Nanobody changes at a helical surface of a Mycolicibacterium SCP domain-containing protein

The nanobody covered a mostly helical surface on its target, an SCP domain-containing protein from Mycolicibacterium. Two stretches of the chain formed this patch, which mixed charged, polar and hydrophobic side chains.

Target sequence: MGVAPAAAADPASAFTTAVIAARSASGCEPLRYDPILERAADIVNRSTVSYFDTTSAVIPADTAPQPLPILKDLGSPAGRATLLQGASQTAGMEIKGAIVQGFTTLPDCSYTDFGTSSIYSESTGYSMVVAVLAGP

Starting nanobody: QLQLVESGGGLVQPGGSLRLSCEASGFTLSSSITYWYRQAPGKQRELVAFILRGGYTDYADSVKGRFTISRDNAKNTVYLQMNSLRPEDTAIYYCVTFPMDLRPYKNYWGKGTPVTVSS

This is the structural model for those sequences.
């Protein structure tokens, strides 16, 4: 048995790592990474990037996609969902902004799963992050 | 070019019924999540109902049992059947769609159809 198993393909982004770290500071169980939530995060993030690319403004709440219907449409059994979002031209500040936005959400133990998206927009110079958190 | 056209709004007495329609062109509603939102004067916009690509539906608590969302794929139209209407249902009703297979991802809003429930 001289062959080690292949390492799991989990290239944690800086944002994913930051979400894990912020959650670990609570008394809650770690969030489980969920590919469906990752897909939802990517959908939301691409919508935000497209809006910035055309308007140079933050996407209004009434234009932004709703996370729970998207998750249910993708086959998630989630009963609740929320978003953490950050955007900045200064690397790292988009992550800090999203974590600060999650001040009450990340220590809420009713959330059990998460997925993230990180996109750099070359047209605007913005780094943009979205996390989708979900629970029963 | 994507368009959503709401119709069916109007003036109705309390206890009455209305059926709102939202007809889409330029894309198929069966590939989208479709919502009904409403906004009363001076109030925040609120989600009323939605229908997923697979046909799953859900409602705000305030309208459960009175409102039914449905989709007719052949007509590319989503409906909101509103029964037992109350004065607090008075609002502009908006059809909103989120195509899951189009880029860029964004919500598309109709112009709205006004509903007035008054005694």
């Amino acid at each position: 048995m001289g062959v080690a198993p292949a390492a799991a393909a989990d290239p944690a982004s800086a944002f994913t790592t930051a979400v894990i770290a912020a959650r670990s500071a609570s008394g809650c169980e770690p969030l489980r990474y969920d590919p469906i939530l990752e897909r939802a995060a990517d959908i939301v993030n691409r919508s935000t990037v497209s809006y910035f690319d055309t308007t140079s403004a933050v996407i209004p709440a009434d234009t932004a996609p709703q996370p729970l219907p998207i998750l249910k449409d993708l086959g998630s059994p989630a009963g609740r969902a929320t978003l953490l979002q950050g955007a900045s031209q200064t690397a790292g500040m988009e992550i800090k902004g999203a974590i600060v936005q999650g001040f009450t959400t990340l220590p809420d133990c009713s959330y059990t799963d998460f997925g993230t998206s990180s996109i750099y927009s070359e047209s605007t110079g913005y780094s943009m992050v979205v996390a989708v958190l979900a629970g029963p | 070019q994507l368009q959503l056209v709401e119709s069916g709004g109007g003036l109705v007495q309390p206890g009455g019924s209305l059926r709102l329609s939202c007809e889409a062109s330029g894309f198929t509603l069966s590939s989208s999540i479709t919502y009904w939102y409403r906004q009363a004067p001076g109030k925040q916009r609120e989600l009323v109902a939605f229908i997923l690509r697979g046909g799953y539906t859900d409602y705000a608590d305030s309208v459960k049992g009175r409102f039914t969302i449905s989709r007719d794929n052949a007509k590319n139209t989503v409906y909101l059947q509103m029964n037992s209407l109350r004065p607090e249902d008075t609002a502009i009703y908006y059809c909103v769609t989120f195509p899951m297979d189009l880029r860029p991802y964004k919500n598309y809003w109709g112009k709205g159809t006004p509903v007035t429930v008054s005694s």

On the target, one stretch ran from R39 to S50 and the other from D62 to L74, with a short loop at A64 to Q66. The binder's CDR1 and CDR2 lay over the second stretch, its framework touched target D62 and Q66, and CDR3 reached both stretches. Numbering is sequential along each chain and follows no antibody scheme.

Nobody measured binding; every structure and outcome here was computed. Each mutant was made from, and compared with, the best design so far, called the parent.

1. With R53N in CDR2, the parent was predicted to remain by far the better binder. Binder R53 had rested against target D73, forming a salt bridge and a backbone hydrogen bond. Asparagine is shorter and uncharged, so losing the charge pairing was a likely cause, although the mutant could not be placed reliably on the target.

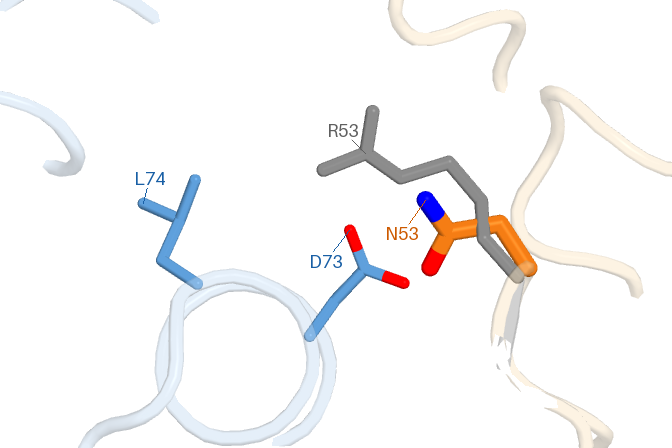
R53N laid onto the parent's pose, with the old side chain in gray, the new one in orange and target D73 and L74 in blue. In every panel, a dashed line is a polar contact in that particular model; the text goes by what most predictions agree on, which may be fewer bonds.

2. Next came R53V, a large predicted regression from the parent. Valine is small and nonpolar, with nothing to offer the carboxylate of target D73. No dependable pose emerged, but the result again suggested a need for a long, positive side chain.

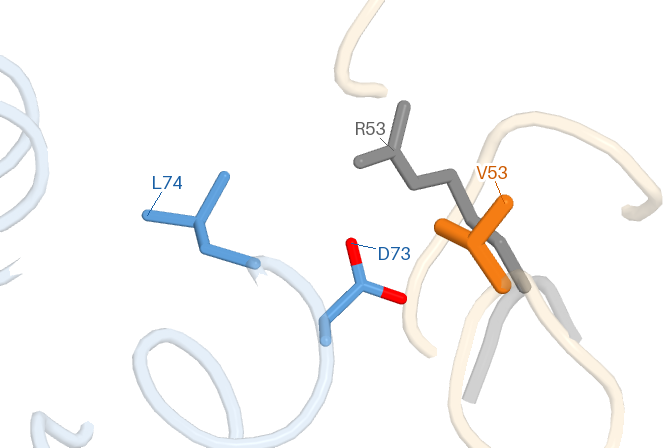
R53V on the parent's pose, beside target D73 and L74.

3. The Y35L mutant, in CDR1, looked like a far worse binder than the parent in the predictions. The tyrosine had lain against target Q66 and P69. Leucine lacks both the flat ring and the hydroxyl and may have suited this partly polar spot poorly, but its own contacts remained uncertain.

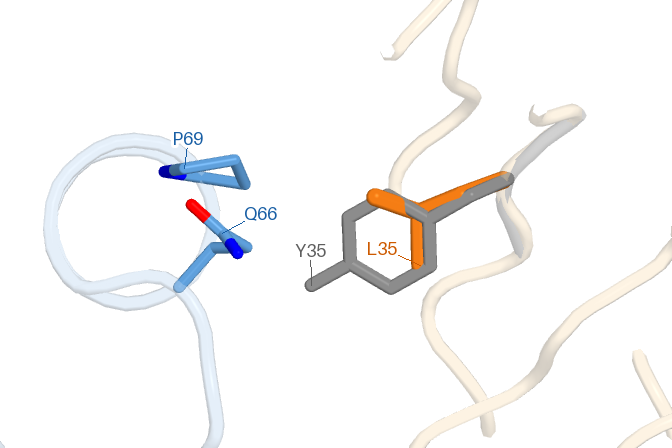
Y35L overlaid on the parent's pose, near target Q66 and P69.

4. In the modelled complex, the CDR2 mutant L52F bound far less favorably than the parent. Leucine had fitted against target P69, K72 and D73. The larger, rigid ring may have crowded that helix, though there was no trustworthy pose to confirm it.

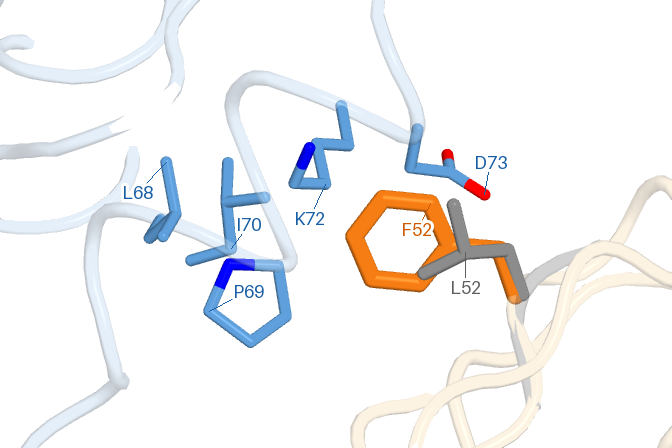
L52F on the parent's pose, with target L68, P69, I70, K72 and D73.

5. Consider P104N, in CDR3, which sharply worsened predicted binding. The proline had touched target S50, and the mutant's position could not be established. Because proline restricts the backbone, it may also have held the loop in shape for its neighbor, binder Y105, which lay against target I43, R46 and S47.

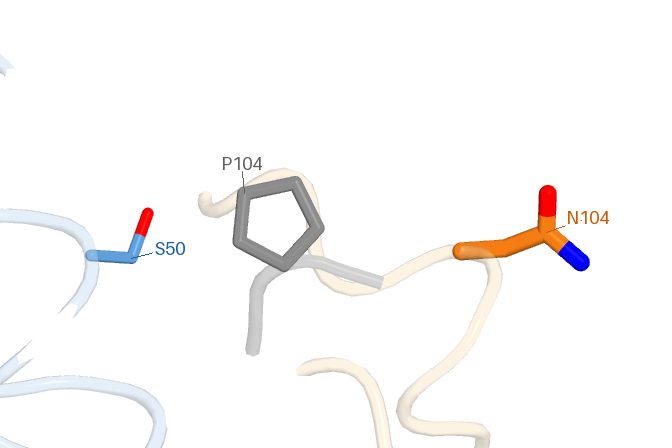
P104N laid onto the parent's pose, next to target S50.

6. With L52N in place, the parent was outperformed in predicted binding. Asparagine kept the contact with target D73 but gave up P69 and K72, and binder M100 lost touch with target L74. These losses did not explain the gain, though a smaller, polar residue may have sat more easily beside the charged aspartate. L52N was carried forward.

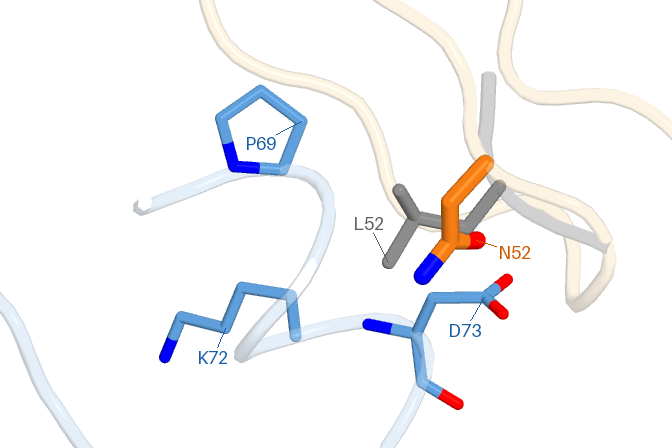
L52N with target P69, K72 and D73.

7. The double change Y35N+R53K was a predicted improvement on the parent. Binder N35 only grazed target Q66, where tyrosine had covered Q66 and P69, and K53 retained just the backbone hydrogen bond to target D73. Elsewhere, binder L47 met target Q66, binder F50 reached target L68, and binder N52 gained a hydrogen bond to the backbone of target P69, while binder I33 left target D73. The interface seemed to have resettled, but neither change could be credited alone. Both were kept.

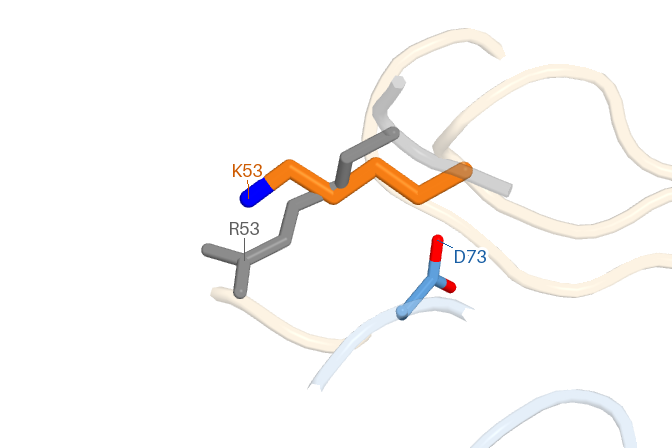
The R53K change beside target D73.

8. The N52V mutant looked like a better binder than the parent in the model. Asparagine had by then been hydrogen-bonding to target D73 and the P69 backbone; valine simply nestled against P69, K72 and D73. Binder I33 regained target D73, and framework R45 added hydrogen bonds to target D62 and T63. Binder Y37 and G54 lost hydrogen bonds, and binder F98 left target S47. A compact hydrophobic fit apparently mattered more here than polar bonding, and this mutant became the parent.

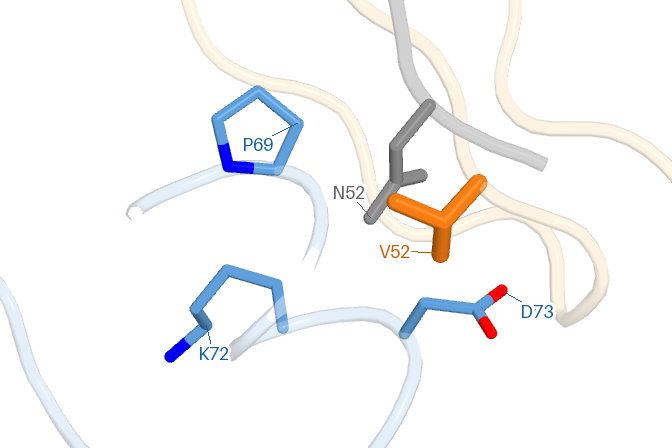
N52V among target P69, K72 and D73.

9. In the computed complex, V52Y bound far less favorably than the parent. Valine's fit against target P69, K72 and D73 gave way to no reliable arrangement. Together with L52F, this suggested that the space was too tight for an aromatic ring, with or without a hydroxyl.

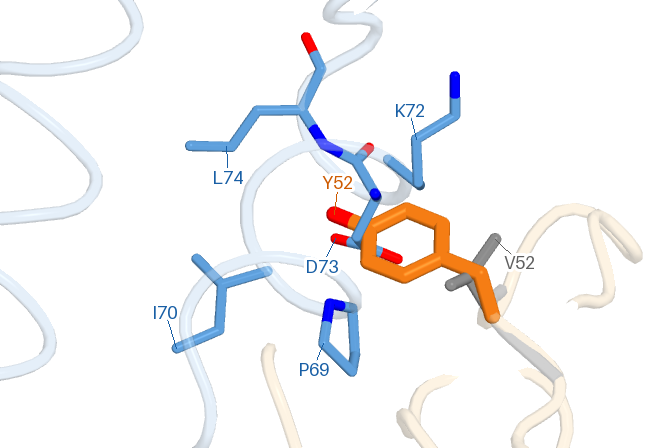
V52Y on the parent's pose, with target P69, I70, K72, D73 and L74.

10. Take K106T, in CDR3, which greatly weakened predicted binding. Lysine and threonine alike only brushed target S47, so the local contacts offered no explanation. Farther away, binder R45 lost its hydrogen bonds to target D62 and T63, which hinted at an indirect effect on how the nanobody sat.

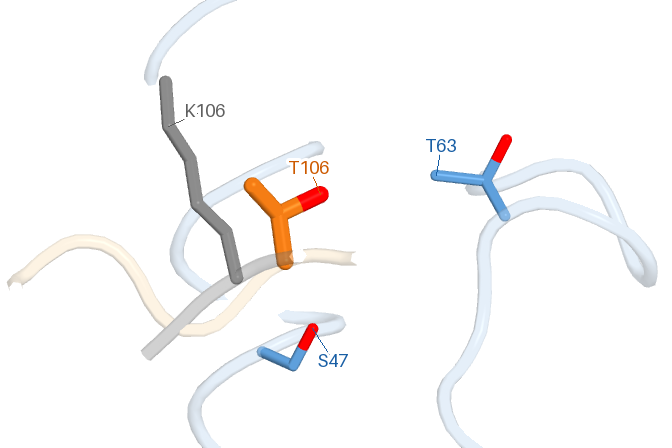
K106T near target S47 and T63.

11. With K106N, the parent was expected to stay much the better binder. Asparagine also made only glancing contact with target S47. Binder Y37 gained packing and a hydrogen bond with target Q66, but binder R45 lost the same hydrogen bonds as before, along with its packing against target D62. Lysine's length or charge may have supported the binding geometry from the edge of the interface.

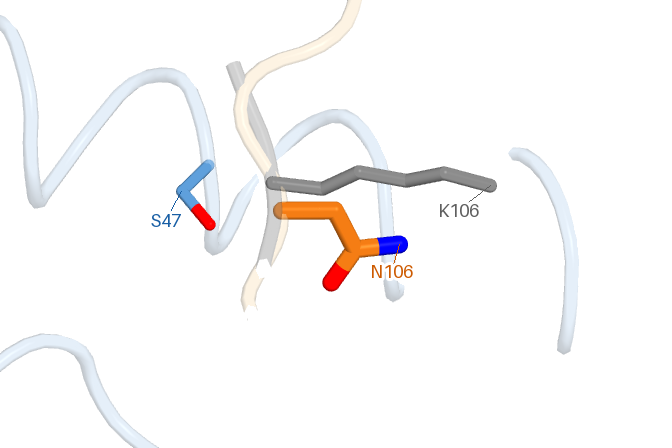
K106N beside target S47.

12. The CDR3 change N107S came out about level with the parent in predicted binding. Asparagine had hydrogen-bonded to the backbone of target T63, whereas the shorter serine scarcely reached target P65. Binder Y37 gained contact with target Q66, binder F98 traded target I70 for S47, and binder Y105 gained target R46 but lost its backbone hydrogen bond to S47. The gains and losses may have cancelled, and the parent kept N107.

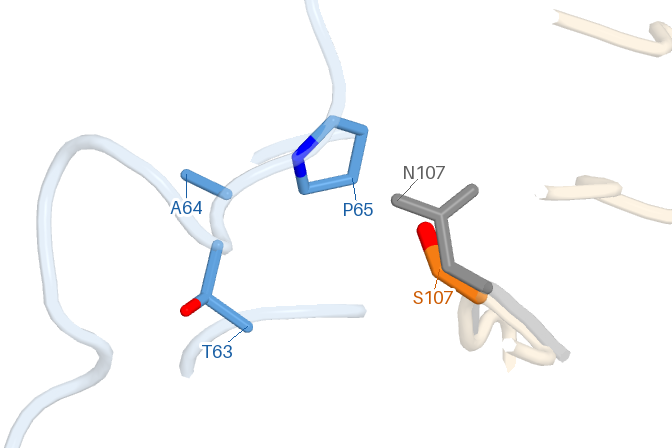
N107S with target T63, A64 and P65.

13. The F50D mutant, in CDR2, looked like a far poorer binder than the parent when modelled. Phenylalanine had spread over target L68, P69 and K72. The mutant had no convincing pose, but a short, charged side chain was probably ill suited to covering leucine and proline, even with a lysine nearby.

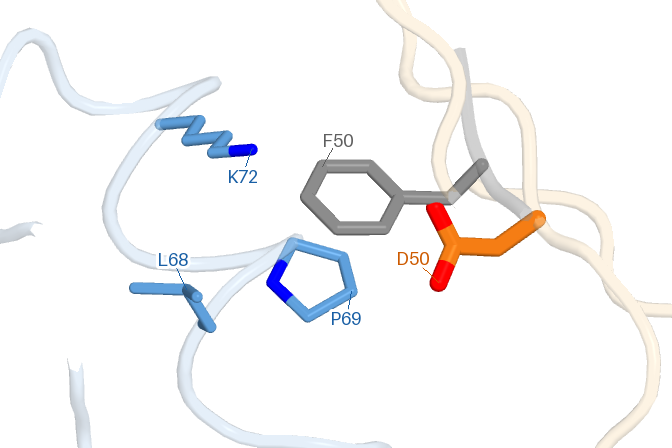
F50D with target L68, P69 and K72.

14. In predictions of the complex, F50M bound much less favorably than the parent. Methionine preserved the hydrophobic character facing target L68, P69 and K72, yet this mutant could not be positioned with confidence either. The patch seemed to need the broad, rigid face of a ring, which a flexible chain could not supply.

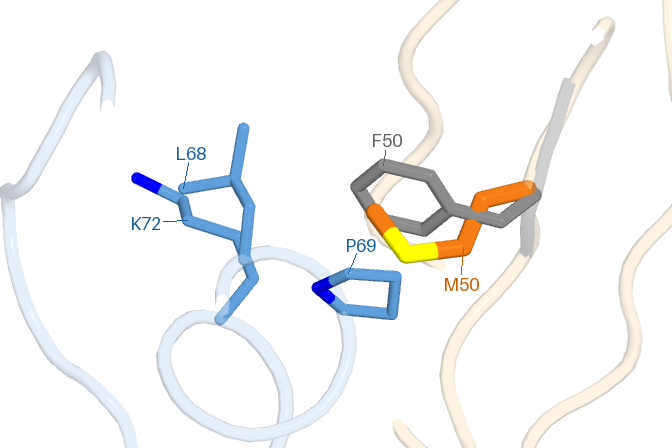
F50M overlaid on the parent's pose, near target L68, P69 and K72.

15. Consider K53R, which improved predicted binding. In this parent, lysine already touched target D73 and formed both the salt bridge and the backbone hydrogen bond, and arginine did the same. Binder Y105 gained contact with target R46, while binder R45 lost its backbone hydrogen bond to target D62 and binder M100 left target D73. The contacts did not clearly explain the gain, though arginine's broad guanidinium group may have paired better with the carboxylate. The change was kept.

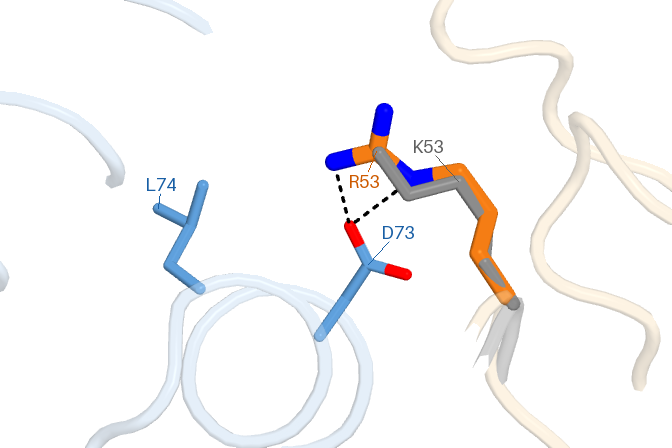
K53R beside target D73 and L74.

That last mutant was the best design overall. With R53 restored, it differed from the start only by Y35N+L52V, yet it was predicted to bind far better, through a confidently modelled interface.

Final nanobody: QLQLVESGGGLVQPGGSLRLSCEASGFTLSSSITNWYRQAPGKQRELVAFIVRGGYTDYADSVKGRFTISRDNAKNTVYLQMNSLRPEDTAIYYCVTFPMDLRPYKNYWGKGTPVTVSS

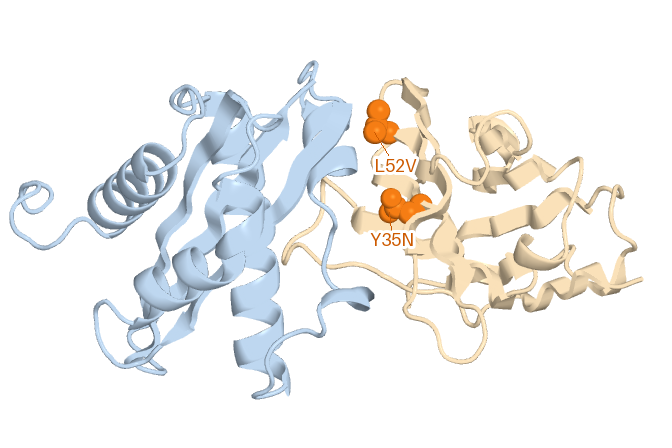
The whole final complex, with the target in pale blue, the binder in pale orange and the side chains of Y35N+L52V as orange spheres.

The predictions favored a close fit between CDR2 and the target helix from L68 to D73. On the binder, that meant an aromatic F50 over target L68 and P69, a compact residue at 52, with valine the best of those tried, and a positive residue at 53, preferably arginine, against target D73. Binder I33 and Y56 flanked these contacts. Asparagine at binder position 35 belonged to the best combination but was never tested alone.

Beyond that helix, framework R45 met target D62 and T63, while binder F98, P104 and Y105 covered the target from I43 to S50. The predictions favored keeping binder P104 and K106, although the lysine hardly touched the target, and they tolerated serine at 107. They argued against aromatic rings at 52, short neutral residues at 53, aspartate or methionine at 50, and leucine at 35.